The target is an addiction module antidote protein from Burkholderiales, or possibly one domain of it.

Target sequence: MAELYRDDPALALDVINDVIAGGDQGELLTVLRQLTQAFGGVQAVAGQAGLNPTQLYRTLSAQGNPALSSLTSILKAMGLRLAVRPI

Starting nanobody, numbered sequentially along the chain: QVQLVESGGGLVQAGGSLRLSCVVSGSSLRATIIGWYRQAPGKQRELVAAISSRGSTKYVDSVKGRFTISKDNAKKTVYLQMNSLKPEDTADYFCNLEIFTSELIDVWGQGTQVTVSS

Computed backbone of the complex, before any changes:
């Protein structure tokens, strides 16, 4: 995921948006954790998002359940934001 | 169980055209990248073109304007239309499927030979 994002963000974003559309929270959190490697890993992203690294690791596990505010902070740290589109 | 079957390779004169096909079985095309790669004798395998599940595309500079990647979701088929072929395009062409779910899956076809004569 990280290499794909660095090489071509458009292809990576398409993959991320398909995972979101599928509705599997565990898949989404796993893909986002992999994406953090493009930004220095979980520890670096936690610092930019204002989160504890241990908390972020748990949040981005397949069993995580982030609050919306945590998710938006993580995305912002990676230069991303949520957008709503019709089905 | 995921399988990729390439077809459409062959011998063609310079300036000619070929269309390669890659049929995917055993998987949905959700959260995927499908790419065409090529490998000439004595060279490393290189990306030629890629298409995402949502239709974004990428091309290596040497094929831009000559090659077009496209897909047909109903047939689970990805195409590479190759126009204005040159002898330097001679290679084995491989289809690759990457699936980006909780398990990263990377599948290759067996390849189809393209030979461009001068």
């Amino acid at each position: 995921m990280a290499e794909l994002y660095r090489d071509d963000p458009a292809l990576a974003l398409d993959v991320i948006n398909d995972v979101i559309a599928g509705g599997d929270q565990g898949e989404l959190l796993t893909v986002l954790r992999q994406l953090t490697q493009a930004f220095g890993g979980v520890q670096a992203v936690a610092g930019q998002a204002g989160l504890n690294p241990t908390q972020l690791y748990r949040t981005l596990s397949a069993q995580g359940n982030p609050a919306l505010s945590s998710l938006t902070s993580i995305l912002k740290a990676m230069g991303l934001r949520l957008a709503v589109r019709p089905i | 169980q995921v399988q990729l079957v390439e077809s459409g390779g062959g011998l063609v004169q310079a300036g000619g055209s070929l269309r390669l096909s890659c049929v995917v079985s055993g998987s949905s095309l959700r959260a995927t990248i499908i790419g065409w790669y090529r490998q000439a004798p004595g060279k490393q395998r290189e990306l030629v073109a890629a298409i995402s599940s949502r239709g974004s595309t990428k091309y290596v500079d040497s094929v831009k304007g000559r090659f077009t990647i496209s897909k047909d979701n109903a047939k689970k088929t990805v195409y590479l239309q190759m126009n204005s072929l040159k002898p330097e395009d001679t290679a084995d062409y491989f289809c690759n499927l990457e699936i980006f779910t909780s398990e990263l899956i990377d599948v290759w076809g067996q390849g189809t030979q393209v030979t461009v004569s001068s």

All structures and outcomes here are computed predictions, not measurements, and real binding may differ.

## Mutant 1

Does R54K+F100Q improve the fit to the target?

Result: No, predicted binding worsens. In CDR2, Lys54 loses arginine's salt bridge to target Asp18 and hydrogen bond to the Asn17 backbone. In CDR3, Gln100 trades phenylalanine's hydrophobic contact with target Val15 for a backbone hydrogen bond to Gln34. Either loss could matter, and the starting design remains the parent.

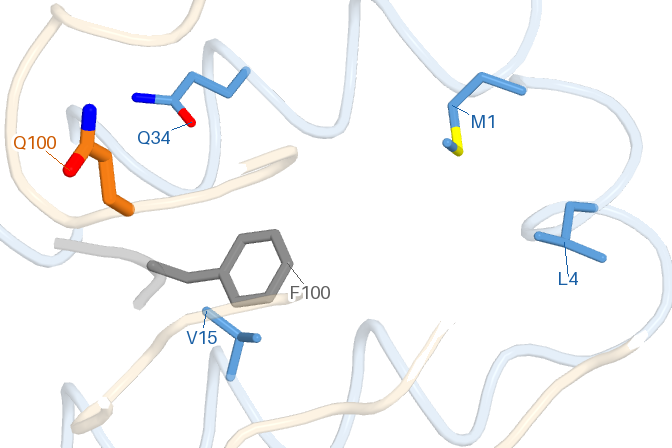
F100Q near target Val15 and Gln34, with the old side chain gray, the new one orange and target residues blue. Dashes in these pictures mark polar contacts in a single prediction; the discussion ignores those that don't recur across predictions.

## Mutant 2

What is the verdict on S52D+S56G?

Result: Highly detrimental in the prediction, with no reliable bound structure. Both CDR2 serines hydrogen-bond to target Asp14 in the parent. The edits remove both hydroxyls and bring a negative charge close to that aspartate, which probably repels it.

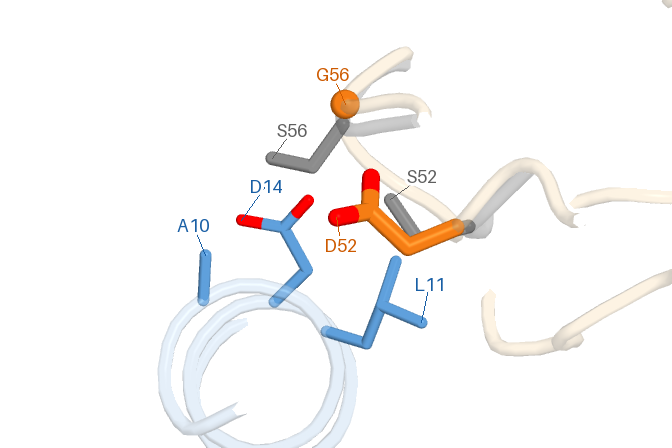
S52D+S56G overlaid on the parent's pose, near target Ala10, Leu11 and Asp14.

## Mutant 3

Does S52N+G55A retain less affinity than the parent?

Result: Yes, far less is predicted, and its placement is uncertain. Asparagine may not reproduce Ser52's hydrogen bond to target Asp14. Gly55 only grazes that residue, but alanine could restrict the CDR2 turn.

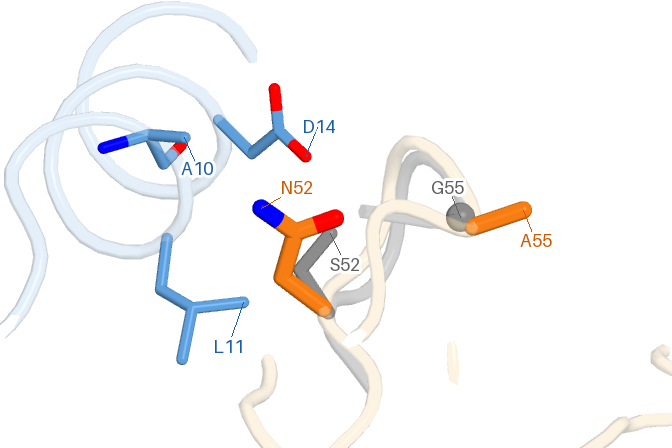
S52N+G55A overlaid on the parent's pose, beside target Leu11 and Asp14.

## Mutant 4

Should S56W+T57V bind worse than the parent?

Result: Yes, it is expected to. Trp56 lies against target Ala10, Leu11 and Asp14 but gives up serine's hydrogen bonds to Asp14. Binder Ser52 stops packing on Leu11, and Val57 loses threonine's faint contact there. The added bulk apparently fails to compensate.

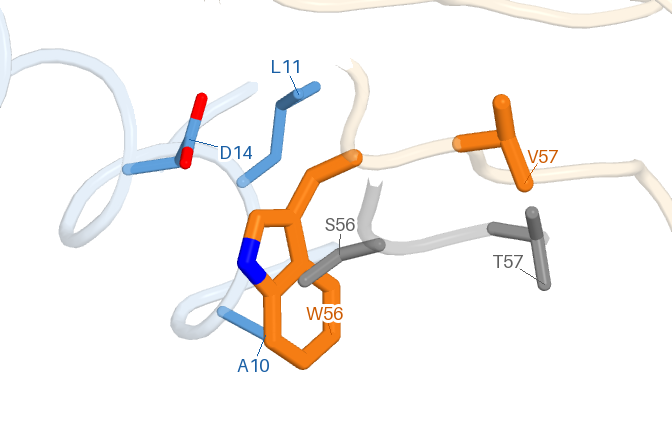
S56W+T57V with target Ala10, Leu11 and Asp14.

## Mutant 5

Would S52G+S56K tighten or loosen the grip on the target?

Result: Tighten it, the model predicts, and this becomes the parent. Both serines' hydrogen bonds to target Asp14 go, but the backbone of binder residues 53 to 55 now bonds to it instead. Gly52 makes little contact and may leave room for the loop to close around the aspartate. Lys56 rests on Ala10, Leu11 and Asp14, bringing a complementary charge.

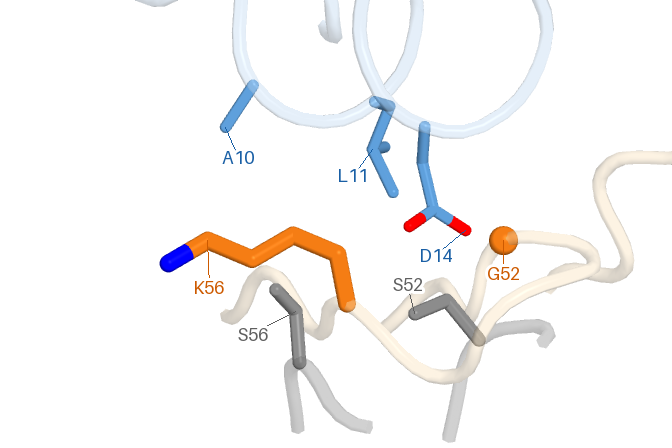
S52G+S56K with target Ala10, Leu11 and Asp14.

## Mutant 6

Does I33V+I34T+T101G+S102R improve complementarity at the interface?

Result: Yes, predicted binding improves, and all four edits carry forward. In CDR1, the shorter Val33 keeps target Tyr5 and Leu11 but loses Val15, while position 34 makes no steady contact before or after. In CDR3, Gly101 gives up threonine's packing on target Glu27 and takes over Ser102's backbone hydrogen bond to Gln34. Arg102 only brushes the target, and binder Phe100 gains contact with Tyr5. CDR3 may sit better, but no single edit can be credited.

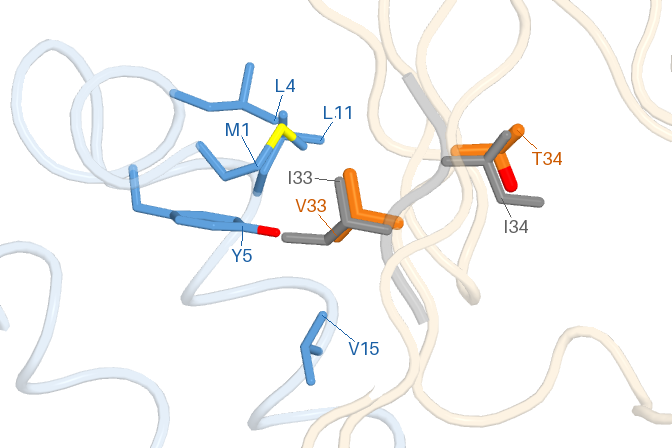
I33V+I34T with target Tyr5, Leu11 and Val15.

## Mutant 7

What is the verdict on E98M+R102K?

Result: Detrimental, as modelled. Glu98 in CDR3 packs against target Met1 and Tyr5 and hydrogen-bonds to the tyrosine, whereas Met98 merely skims Ala38. Binder Tyr37 and Ala50 also lose contact with target Met1 and Leu4. Lys102 is as peripheral as the arginine, so losing the glutamate seems the likelier cause.

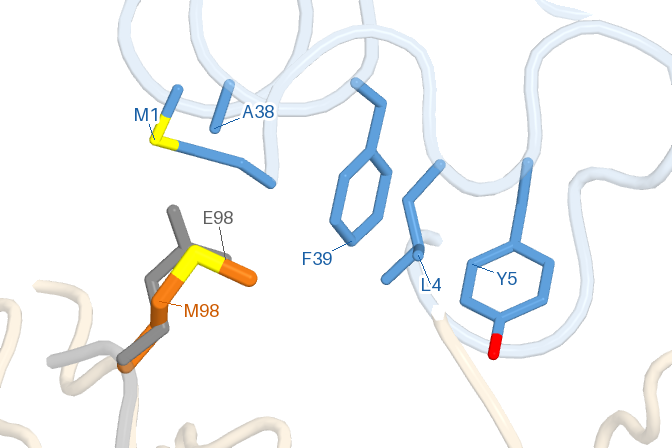
E98M with target Met1, Tyr5 and Ala38.

## Mutant 8

Does I51L+R54K retain less affinity than the parent?

Result: Yes, less is predicted. Position 51 hardly reaches target Leu11 in either form. Lys54 still packs on Asp14, Asn17 and Asp18, but again misses the hydrogen bond to the Asn17 backbone. Arginine's broader head, with more hydrogen-bond donors, may suit this site better than charge alone.

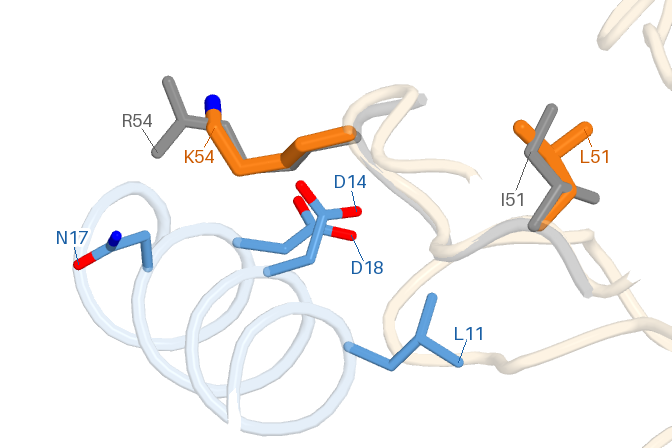
I51L+R54K with target Leu11, Asp14, Asn17 and Asp18.

## Mutant 9

Is R30G+N96R expected to bind worse than the parent?

Result: Yes, much worse. Gly30 removes CDR1's salt bridge to target Glu27, and Arg96 loses asparagine's contact with Met1 without finding another partner. Binder Arg54 also drops its bond to Asn17, suggesting that the disturbance spreads.

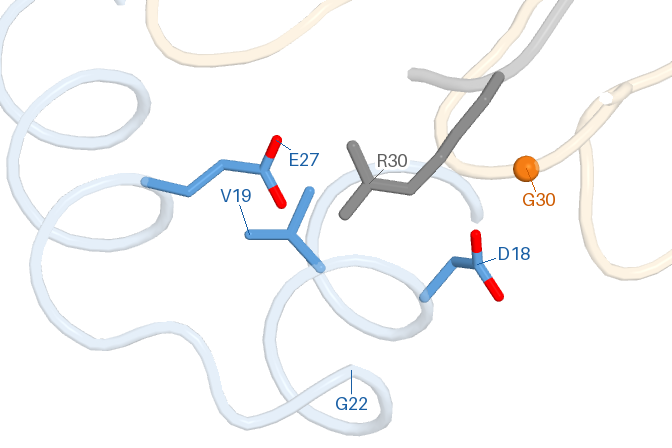
R30G near target Asp18 and Glu27.

## Mutant 10

Would R30Y+I51V+N96D+E98P tighten or loosen the grip?

Result: Loosen it greatly in the prediction, which yields no dependable pose. Tyr30 cannot form the salt bridge to target Glu27, and Pro98 cannot replace glutamate's bond to Tyr5 and may distort CDR3. Asp96 adds a charge near target Met1, while Val51 alters a marginal contact. Their separate effects are unknown.

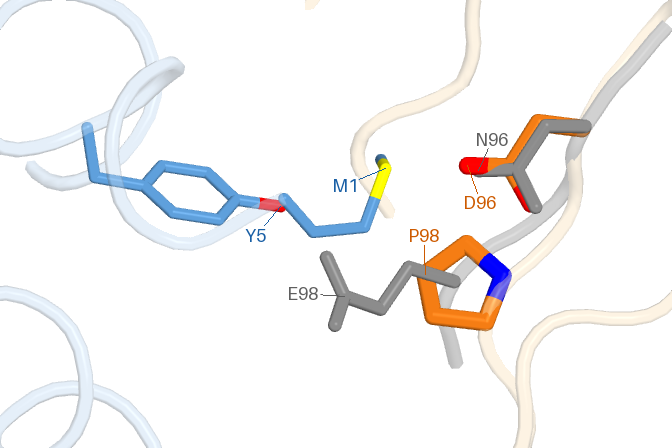
N96D+E98P overlaid on the parent's pose, near target Met1 and Tyr5.

## Mutant 11

Does V33N+R54I+G101T+R102A improve the fit?

Result: No, predicted binding worsens sharply, and no trustworthy complex emerges. Asn33 puts a polar group where valine meets target Tyr5 and Leu11, and Ile54 puts a hydrocarbon beside Asp14 and Asp18. Both look like chemical mismatches, though the CDR3 edits near target Gln34 may contribute.

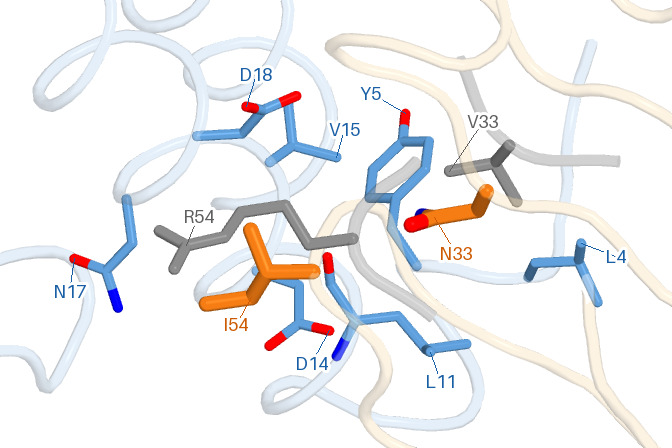
V33N+R54I with target Tyr5, Leu11, Asp14 and Asp18.

## Mutant 12

What is the verdict on G52Y+K56S?

Result: Beneficial in the prediction, making this the parent. Where glycine hardly touched, Tyr52 packs against target Tyr5, Asp8, Ala10, Leu11 and Asp14 and hydrogen-bonds to Asp8. Its ring suits the nonpolar patch, and its hydroxyl the acidic rim. Ser56 gives up most of lysine's contact, perhaps making room for the ring. Binder Arg54 also regains its salt bridge to Asp18.

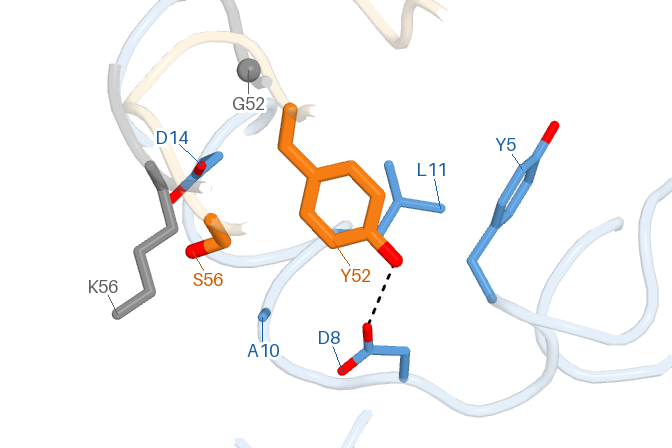
G52Y+K56S with target Tyr5, Asp8, Ala10, Leu11 and Asp14.

## Mutant 13

Does R102Y+E103G retain less affinity than the parent?

Result: Yes, far less is predicted, with no reliable placement. In this parent, the once peripheral Arg102 forms a salt bridge with target Asp24 and packs on Gly26 and Glu27. Tyrosine cannot supply that charge. Glu103 only grazes target Gln34, but glycine there could make CDR3 floppier.

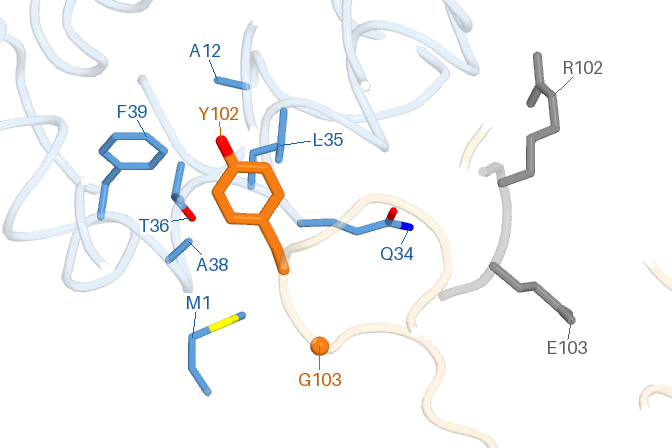
R102Y+E103G overlaid on the parent's pose, with target Gln34, Leu35 and Ala38.

## Mutant 14

Should S53H+R54H bind worse than the parent?

Result: Yes, much worse by prediction, and the bound structure is uncertain. Ser53 and Arg54 both hold target Asp18, through a hydrogen bond and a salt bridge. Histidine is bulkier than serine, shorter than arginine and mostly uncharged, so it probably replaces neither well.

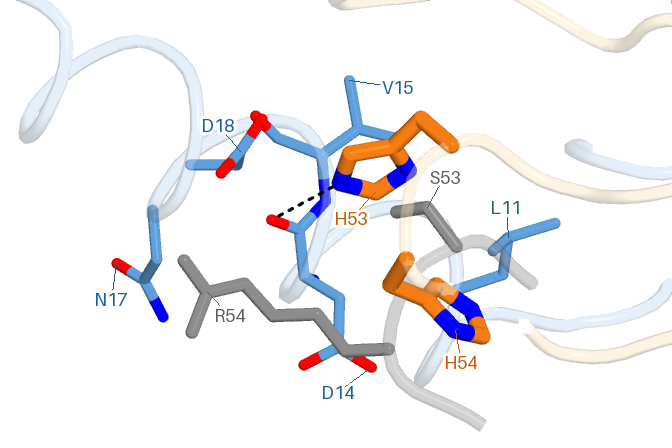
S53H+R54H with target Asp14, Asn17 and Asp18.

## Mutant 15

Would R54K+Y59K tighten or loosen the grip?

Result: Loosen it considerably, the model suggests. Lys54 keeps its backbone bond to target Asp14 but loses the Asp18 salt bridge and the Asn17 bond. Lys59 lacks tyrosine's light touch on target Leu4, and neighbouring Lys58 loses its packing there too. Every mutant with Lys54 has fallen behind, though always alongside another edit.

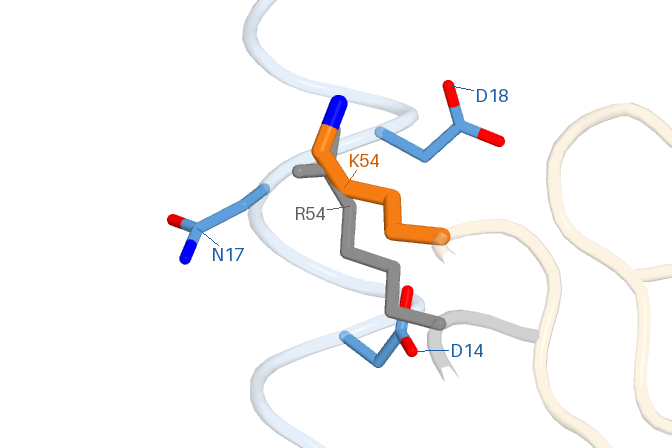
R54K with target Asp14, Asn17 and Asp18.

## Mutant 16

Does Y52L+S53L improve complementarity at the interface?

Result: No, predicted binding is far worse, and the nanobody docks differently. Leu52 leaves tyrosine's site around target Tyr5, Asp8 and Leu11 to lie on Asp14 and Asp18. Leu53 packs on Val19 and bonds to Asp18 only through its backbone. Both hydroxyls are gone, and leucines seem poor partners for these aspartates.

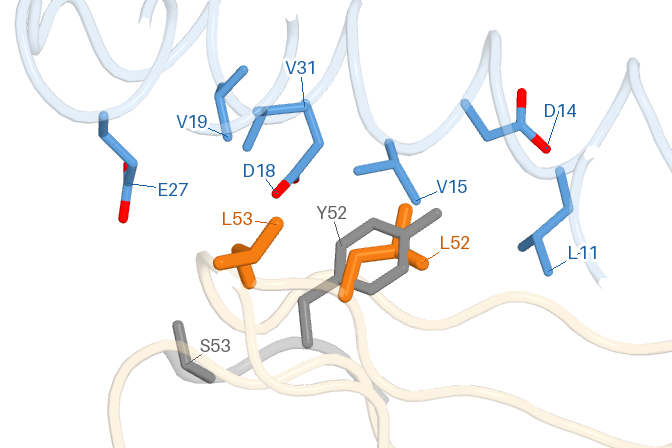
Y52L+S53L near target Asp14, Asp18 and Val19, with the parent overlaid on the new pose.

## Mutant 17

What is the verdict on R30I+F100K?

Result: Strongly detrimental as computed, with no credible pose. Ile30 cannot keep the salt bridge to target Glu27. Phe100 nestles among target Val15, Val31, Gln34 and Leu35, a largely hydrophobic site where lysine's charge would probably be costly to bury.

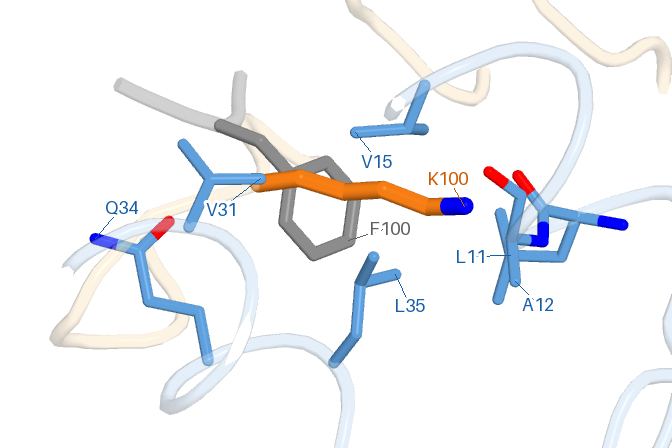
F100K overlaid on the parent's pose, among target Val15, Val31, Gln34 and Leu35.

## Mutant 18

Does Y52A+E98S retain less affinity than the parent?

Result: Yes, much less is predicted. Ala52 keeps target Leu11 and Asp14 but loses Tyr5, Asp8 and Ala10. Ser98 lacks glutamate's hydrogen bond to Tyr5, and binder Leu47 loses contact with that tyrosine too. New bonds from binder Ser53 and Ser56 to Asp14 apparently cannot make up for this.

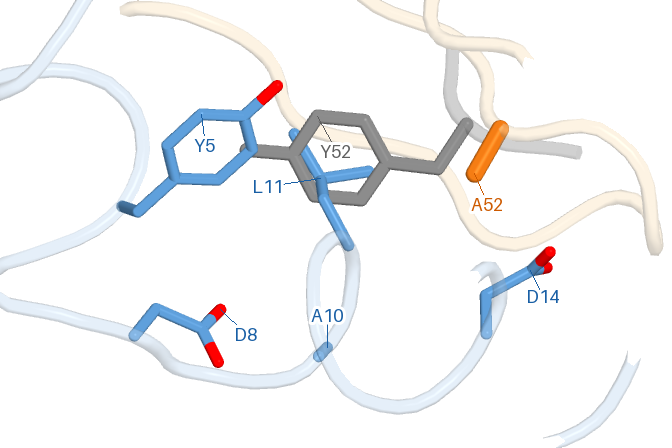
Y52A with target Tyr5, Asp8, Ala10, Leu11 and Asp14.

## What the target wants

The best design is mutant 12, predicted to bind far better than the start through a confidently modelled interface. It carries I33V+I34T+S52Y+T101G+S102R, with position 56 back to serine.

Final sequence: QVQLVESGGGLVQAGGSLRLSCVVSGSSLRATVTGWYRQAPGKQRELVAAIYSRGSTKYVDSVKGRFTISKDNAKKTVYLQMNSLKPEDTADYFCNLEIFGRELIDVWGQGTQVTVSS

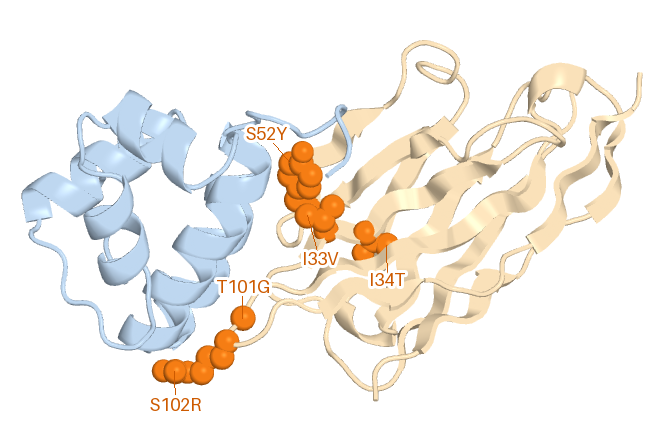
The final complex, with the target pale blue, the binder pale orange and side chains that differ from the start as orange spheres.

The predictions favor positive charges and hydrogen-bond donors facing the target's acidic residues. Binder Arg54 and Ser53 hold Asp18, and the CDR2 backbone meets Asp14. Arg30 pairs with Glu27, Lys58 with Asp8, and Arg102 with Asp24.

They also favor aromatic and nonpolar side chains on the hydrophobic patches: binder Tyr52 and Val33 against Tyr5 and Leu11, Phe100 among Val15, Val31 and Leu35, and framework Leu47 and Val60 on Leu4. Hydrogen bonds from binder Tyr52 to Asp8, Glu98 to Tyr5 and the Gly101 backbone to Gln34 complete the fit.

Since edits always came in groups, the lessons for single positions are inferences. The predictions argue against replacing Arg54, even with lysine, removing the charge at 30 or 102, or giving up Glu98. They also discourage polar side chains at 33 and 100, bulk at 53, and an acid at 52 beside target Asp14.